Mutating a nanobody against a Campylobacter rectus CPCC protein

The target is a CPCC family cysteine-rich protein from Campylobacter rectus, or possibly one domain of it.

Target sequence: MIRCPCCGYLTMKYINANDGFCVDICPVCFWQFDNISNSDPDRSRGPNSVSLNQAKENYKKMGAMEERFLHFVRPP

Starting nanobody, numbered sequentially along the chain: DVQLQESGGGLVQAGGSLRLSCAASGSSSSLIVMGWWRQAPGKEREFVARIIGEDDTRLADSVKGRFTISIDSAENTLALQMNRLKPEDTAVYYCFAYRYDSYWGQGTQVTVSS

Co-folded model of the target and the binder:
């Protein structure tokens, strides 16, 4: 288990421990982990429509990485 | 409890097309997110496309204009239409699905020869 980079809770699973890659969706905030590096937190790349930093702000304000996902998330 | 089975991979010449399918079975009530990732030998896995519901699509920049993702919700079948294929598209393509837990297929090989 690893921490979701958006909400910080231990919600994410490795798919391959040898590669260190996690591809998972956080049930707390709905962030889809696609981290190849932590070097692009201000850019929207991969499966998420907003950047990581925008997703963090959204989670803090409303409880999900984007408003449209509020109905899918669960409490930590 | 959800099983994903990819099909449609194979060998194709550059410029050609392939259509991948991914069938979901088991306890596969309304999946929220489905998508495709790919992995070439010696490379990290790479996002290709995802769909949320039936019409909220996003594709990687490298495949925009060439690939299309769609879902048949009546059949719980995800499709990836791949046109104008390039040797750089050669990879194992993995189906992904999410409904409170993540599910992965075994992968299907796509090989694009010049």
């Amino acid at each position: 288990m690893i921490r979701c980079p958006c909400c910080g809770y231990l919600t994410m699973k490795y798919i391959n421990a040898n590669d260190g890659f996690c591809v998972d969706i956080c049930p707390v905030c709905f962030w889809q982990f696609d981290n190849i590096s932590n070097s692009d937190p201000d850019r929207s790349r991969g499966p998420n429509s907003v950047s990581l930093n925008q997703a963090k702000e959204n989670y803090k304000k409303m409880g999900a990485m984007e408003e449209r996902f509020l109905h899918f998330v669960r409490p930590p | 409890d959800v099983q994903l089975q990819e099909s449609g991979g194979g060998l194709v010449q550059a410029g050609g097309s392939l259509r991948l399918s991914c069938a979901a079975s088991g306890s596969s009530s309304s999946l929220i997110v489905m998508g495709w990732w790919r992995q070439a030998p010696g490379k990290e896995r790479e996002f290709v496309a995802r769909i949320i519901g039936e019409d909220d699509t996003r594709l990687a920049d490298s495949v925009k204009g060439r690939f299309t993702i769609s879902i048949d919700s009546a059949e719980n079948t995800l499709a990836l239409q791949m046109n104008r294929l390039k040797p750089e598209d050669t990879a194992v393509y993995y189906c992904f699905a999410y409904r409170y837990d993540s599910y992965w297929g075994q992968g299907t090989q796509v090989t694009v020869s010049s």

Every structure and outcome here comes from computational prediction, not from an assay.

1. The I32V, D56G, Y98W variant is predicted to bind neither better nor worse than the starting nanobody, which remains the template for the next step. In CDR1, V32 keeps isoleucine's contacts with target F30 and F72. In CDR3, W98 still rests on target I25 and F30, and adds contact with P27 and a hydrogen bond to the I25 backbone. In CDR2, G56 gives up a salt bridge to target R68, so gains and losses may cancel.

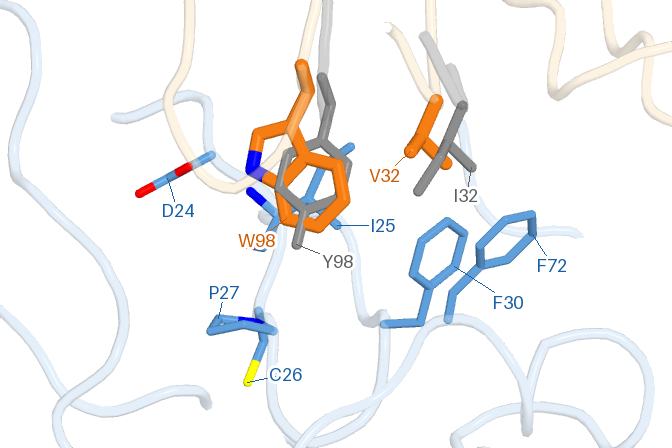
Y98W and I32V near target I25, P27, F30 and F72, with old side chains in gray, new ones in orange and target residues in blue. Throughout, dashed lines are the polar contacts of just the one model drawn; the description keeps to bonds found in a majority of the models.

2. With S28T and L31I, the nanobody is expected to bind as before. Neither CDR1 position makes lasting contact with the target before or after these conservative mutations, and the template stays.

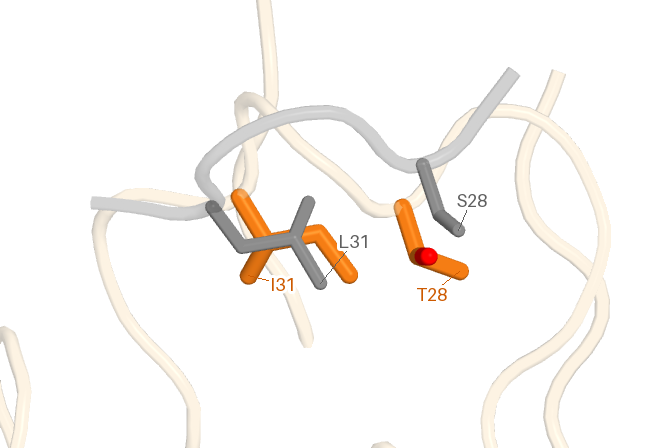
S28T and L31I, with no target residue near enough to show.

3. If I32G and I52F are made, predicted binding is compromised. Glycine removes the side chain that lies against target F30 and F72. In CDR2, F52 reaches both rings while keeping isoleucine's contact with target F69, but this apparently does not rescue the pair. The aromatic patch may need a hydrophobic side chain at binder position 32, although F52 could carry a cost of its own.

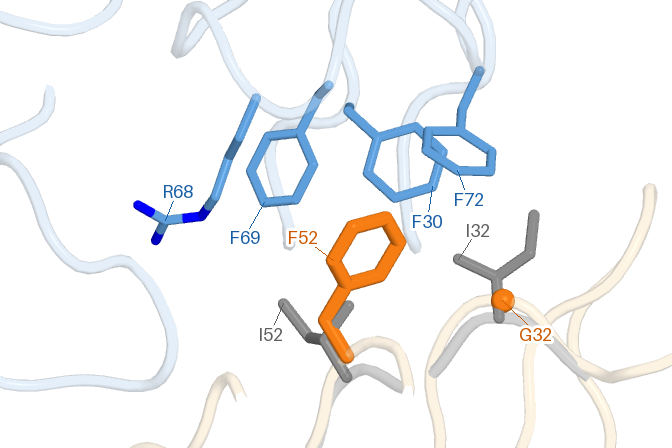
I52F and I32G beside target F30, F69 and F72.

4. The S28T, M34R, R99G variant looks level with the template in the prediction and is not kept. Binder positions 28 and 34, in CDR1, stay out of the interface. In CDR3, G99 grazes target R74, where R99 has no stable contact, and the backbone of binder Y100 gains a hydrogen bond to the same arginine, with no evident net benefit.

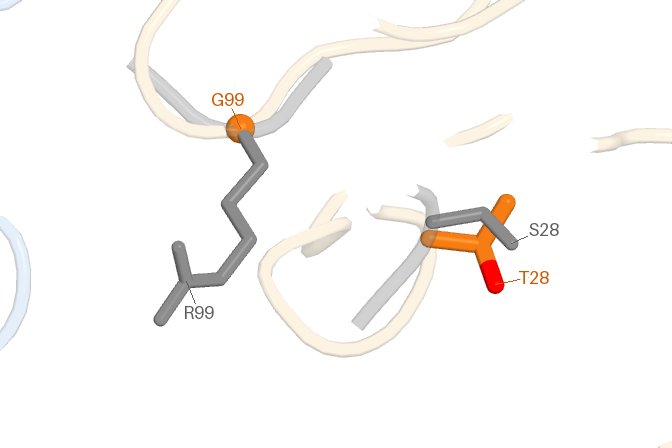
R99G and S28T, with no target residue within drawing range.

5. Once M34R and E54R are introduced, modelled binding is much the same, so the template stands. E54R reverses a charge in CDR2, but neither position engages the target with either side chain, which probably explains the tolerance.

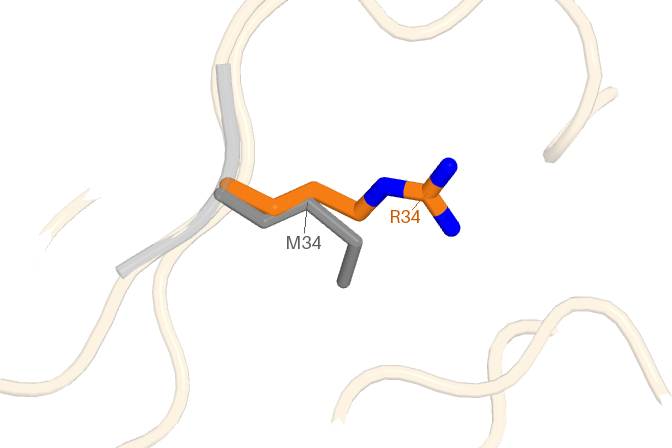
M34R, with no target residue close enough to appear.

6. Making R50Y, D56V and Y100Q is predicted to weaken binding. In CDR2, Y50 keeps arginine's packing and backbone hydrogen bond with target P47 but loses the bond to S49. V56 only brushes target R68, without the salt bridge, and Q100 leaves target R74, against which the tyrosine rests. Binder R58 also loses its contacts with target S44 and N48. The losses are too scattered to blame on one mutation.

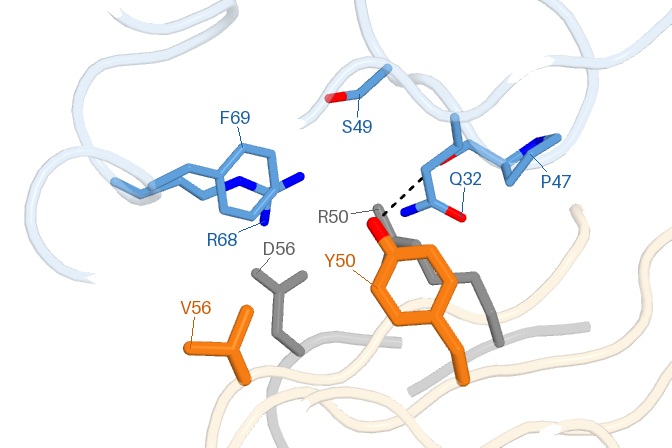
R50Y and D56V among target P47, S49 and R68.

7. The S30G, L31I, R99D variant is predicted to be a better binder and becomes the template. None of these positions holds a contact with the target, before or after. Elsewhere, binder F96 gains contact with target V23, binder Y98 bonds to the backbone of target I25, and binder Y100 reaches target P27, while framework W104 leaves target I15. The mutations may act indirectly by settling CDR1 and CDR3, but the contacts do not show which is responsible.

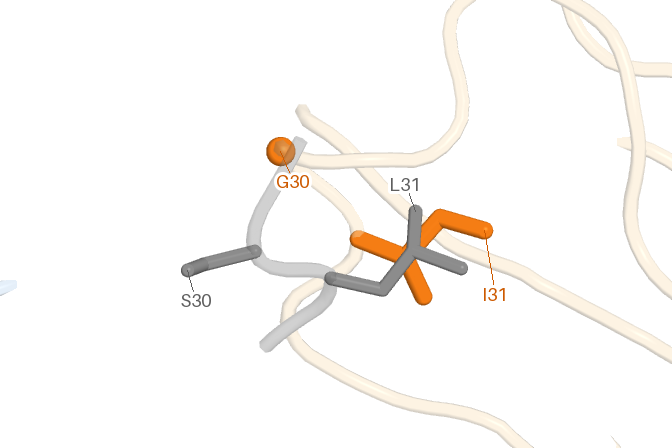
S30G and L31I, with no target residue near enough to draw.

8. With R58Y and Y98F, the nanobody is expected to bind more loosely than the new template. In CDR2, Y58 still lies along target P47, N48 and S49 but lacks arginine's hydrogen bonds to the G46 and N48 backbone. F98 keeps target I25 and adds F30, yet has no hydroxyl to bond to the I25 backbone. Binder R50 also lets go of target P47. The added packing seems a poor exchange for these polar contacts.

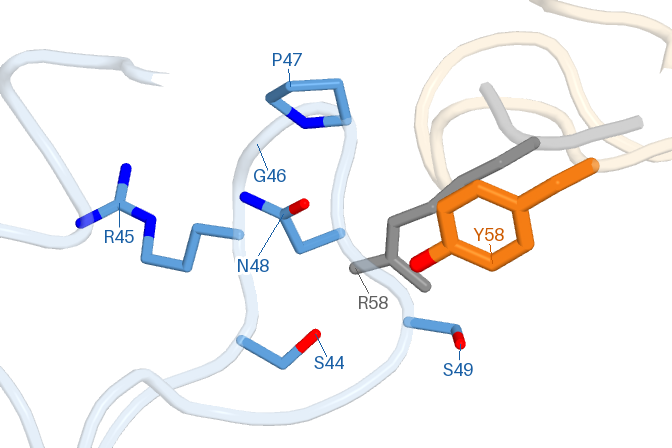
R58Y against the target loop from S44 to S49.

9. If Y98F and Y100V are made, predicted binding is severely compromised. F98 again loses the bond to target I25. Binder Y100 lies against target P27 and R74 and hydrogen-bonds to the F72 backbone, whereas valine keeps only R74. Tyrosine offers both a broad ring and a hydrogen-bonding tip, and replacing two at once plausibly loosens the hold of CDR3.

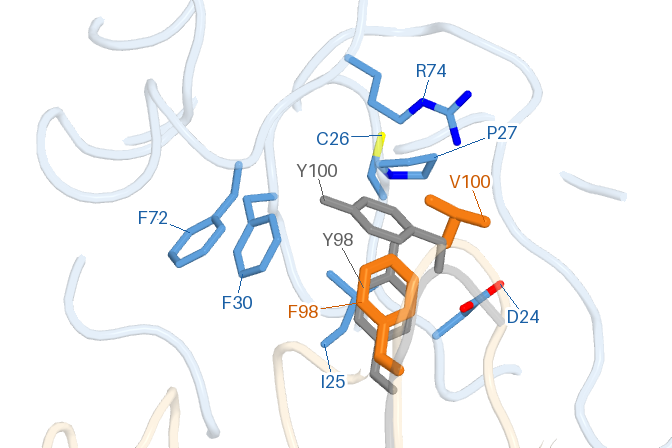
Y98F and Y100V with target I25, P27, F30, F72 and R74.

10. The I32R, F96R variant looks like a worse binder than the template in the prediction. R32 keeps target F72 but loses F30. In CDR3, R96 preserves phenylalanine's contacts with target V23 and I25 and even adds a hydrogen bond to the V23 backbone. Both mutations put a charge against hydrophobic side chains, where shedding water probably costs more than one bond repays.

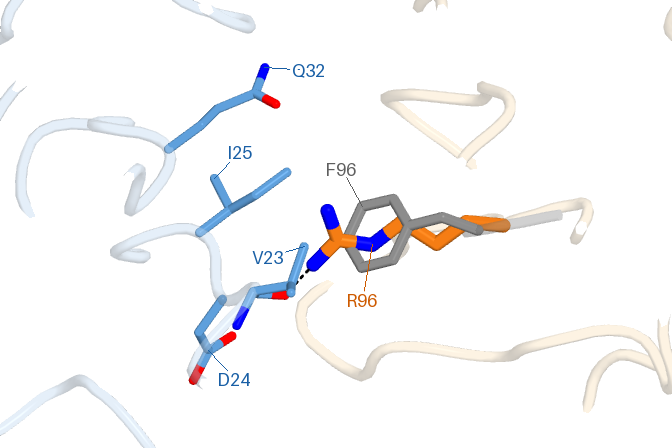
F96R beside target V23, D24, I25 and Q32.

11. Once Y98V, Y100A and S102N are in place, modelled binding is far weaker. V98 touches target I25 without bonding to its backbone, and A100 gives up target P27, F72 and R74 for a glancing contact with K13. In CDR3, N102 keeps serine's hydrogen bond to target D24 and packs against V23 and D24 instead of Y14. Binder F96 also loses target I25. As in step 9, removing both tyrosines is the likely cause, though S102N may contribute.

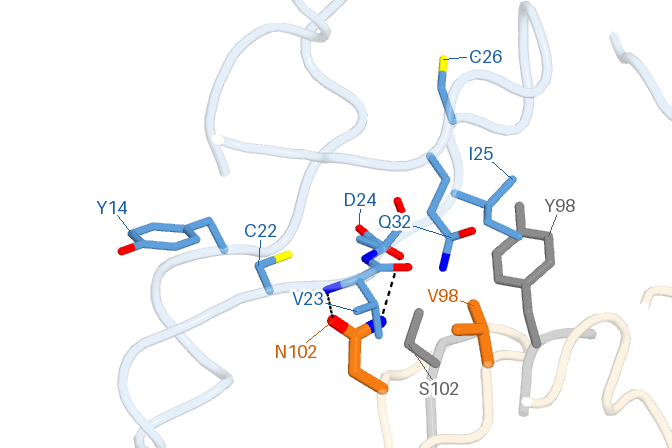
Y98V and S102N near target Y14, V23, D24 and I25.

12. Making R58Q and Y100L leaves predicted binding essentially untouched, and the template is retained. Q58 loses the backbone bonds to target G46 and N48, L100 keeps only target R74, and binder Y98 loses its bond to target I25. In possible compensation, binder W37 and R50 both engage target Q32, and R50 no longer sits near the like charge of target R68. Losing the tyrosine hydrogen bonds therefore need not bring a net penalty.

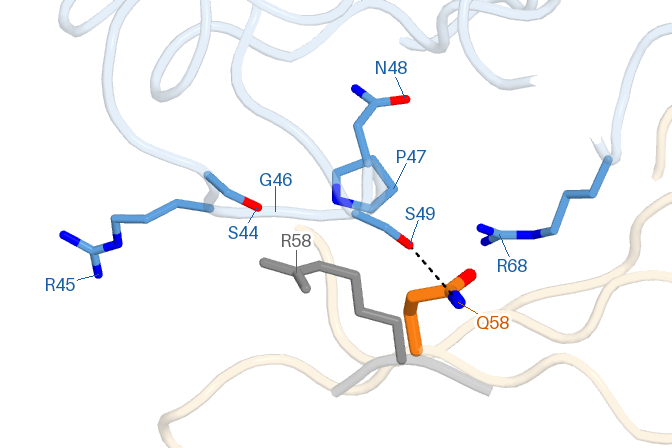
R58Q with target G46, P47, N48, S49 and R68.

13. The I52T, R58D, Y98V variant is predicted to bind less well than the template. T52 touches target F30 and F72 as well as F69, and D58 trades the target loop around P47 for a salt bridge to R68. V98 loses the backbone bond to target I25. The whole nanobody shifts, and its F96 parts from target V23 and I25, so the new contacts may come at the expense of CDR3 packing.

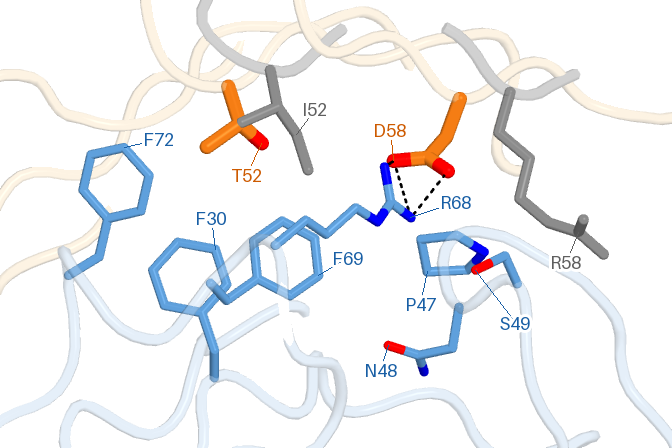
R58D and I52T among target F30, P47, R68, F69 and F72.

14. With R50K and R58H, the nanobody is expected to bind more tightly, and this variant becomes the template. K50 keeps the packing and backbone bond with target P47, adds a hydrogen bond to Q32, and avoids arginine's close approach to R68. H58 retains target P47, N48 and the bond to the G46 backbone, though not the bond to N48 or the contact with S49. Binder W37 now packs against target Q32, and binder D56 against target R68. Easing charge repulsion while still holding the loop may explain the gain, but neither mutation is tested alone.

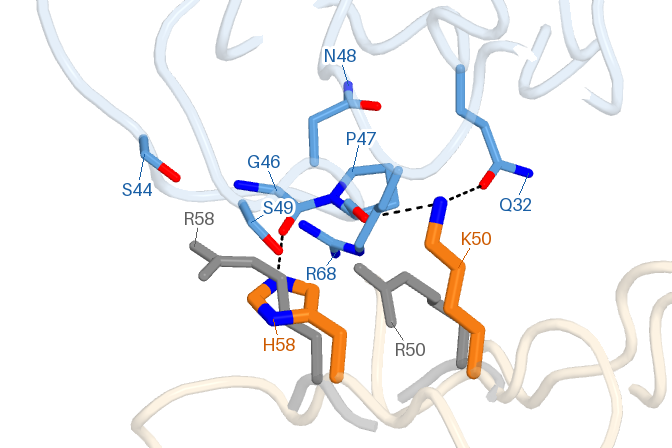
R58H and R50K near target Q32, G46, P47, N48 and R68.

15. If I32V and Y100L are made, predicted binding suffers. V32 still meets target F30 and F72, but L100 keeps only target R74, losing P27 and the F72 backbone bond. Binder Y98 loses its bond to target I25, and binder D101 leaves target Y14. Each mutation has appeared in a neutral combination, so context seems to matter: here no new contacts offset the losses, as they may in step 12.

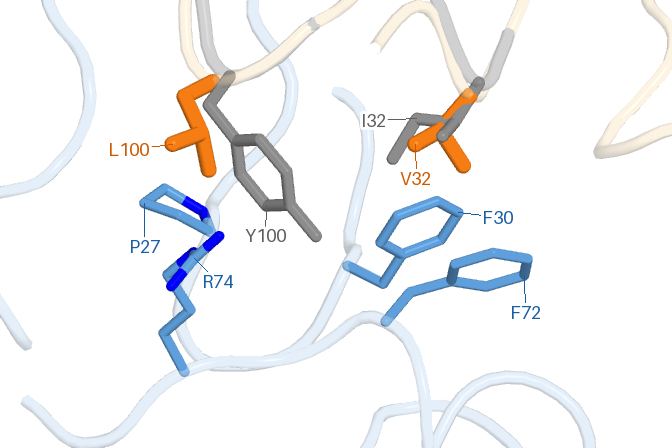
Y100L and I32V beside target P27, F30, F72 and R74.

16. The K50R, E54R, H58R variant is modelled as a worse binder than the template. R58 regains the backbone bond to target N48 and the contact with S49, but R50 loses target Q32 and again approaches R68. The packing gained by binder W37 and D56 in step 14 disappears. Since R54 makes no lasting contact and is tolerated in step 5, the restored arginines are the likelier cause.

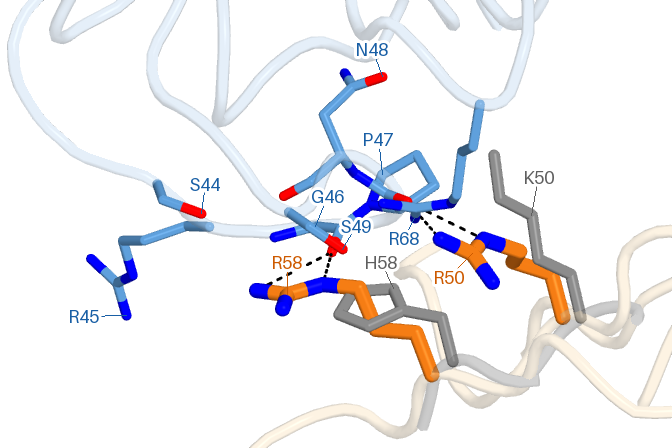
H58R and K50R with target G46, P47, N48, S49 and R68.

The best design is the template from step 14, which carries S30G, L31I, R50K, R58H and R99D. It is predicted to bind far better than the starting nanobody, and its interface is modelled with confidence.

Final sequence: DVQLQESGGGLVQAGGSLRLSCAASGSSSGIIVMGWWRQAPGKEREFVAKIIGEDDTHLADSVKGRFTISIDSAENTLALQMNRLKPEDTAVYYCFAYDYDSYWGQGTQVTVSS

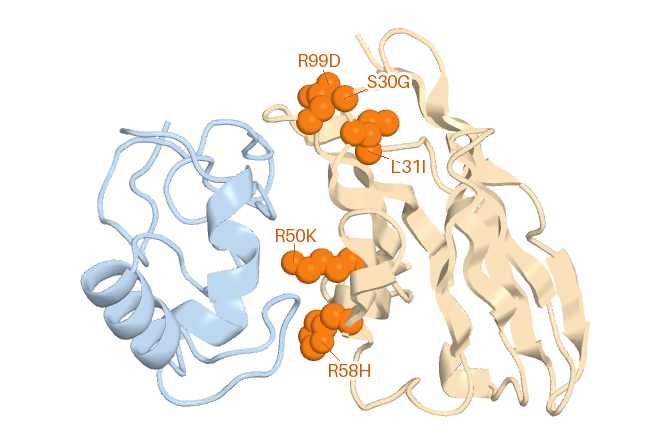
The final complex, with the target in pale blue, the nanobody in pale orange and the mutated side chains as orange spheres.

Against this target, the predictions favor hydrophobic cover for two patches. Binder I32 and I52 meet the aromatic cluster of target F30, F69 and F72, while binder V33 and F96, with framework W37 and W104, cover target V23 and I25. They also favor rings that can hydrogen-bond at binder positions 98 and 100, where tyrosines reach the target backbone at I25 and F72. Tryptophan at 98 is tolerated in one combination.

Along the target loop from G46 to N48, the preferred binder pair is K50 and H58. Short polar side chains complete the interface: binder D56 pairs with target R68, binder D101 with target K13, and binder S102 with target D24. Binder G30, I31 and D99 are favored as a group despite making no direct contact.

The predictions argue most strongly against replacing both binder Y98 and Y100 with side chains that cannot hydrogen-bond. They also disfavor variants with glycine at position 32, arginines at 32 and 96, or a return to arginines at 50 and 58. Because every step combines mutations, these preferences are firmer for the combinations than for any single residue.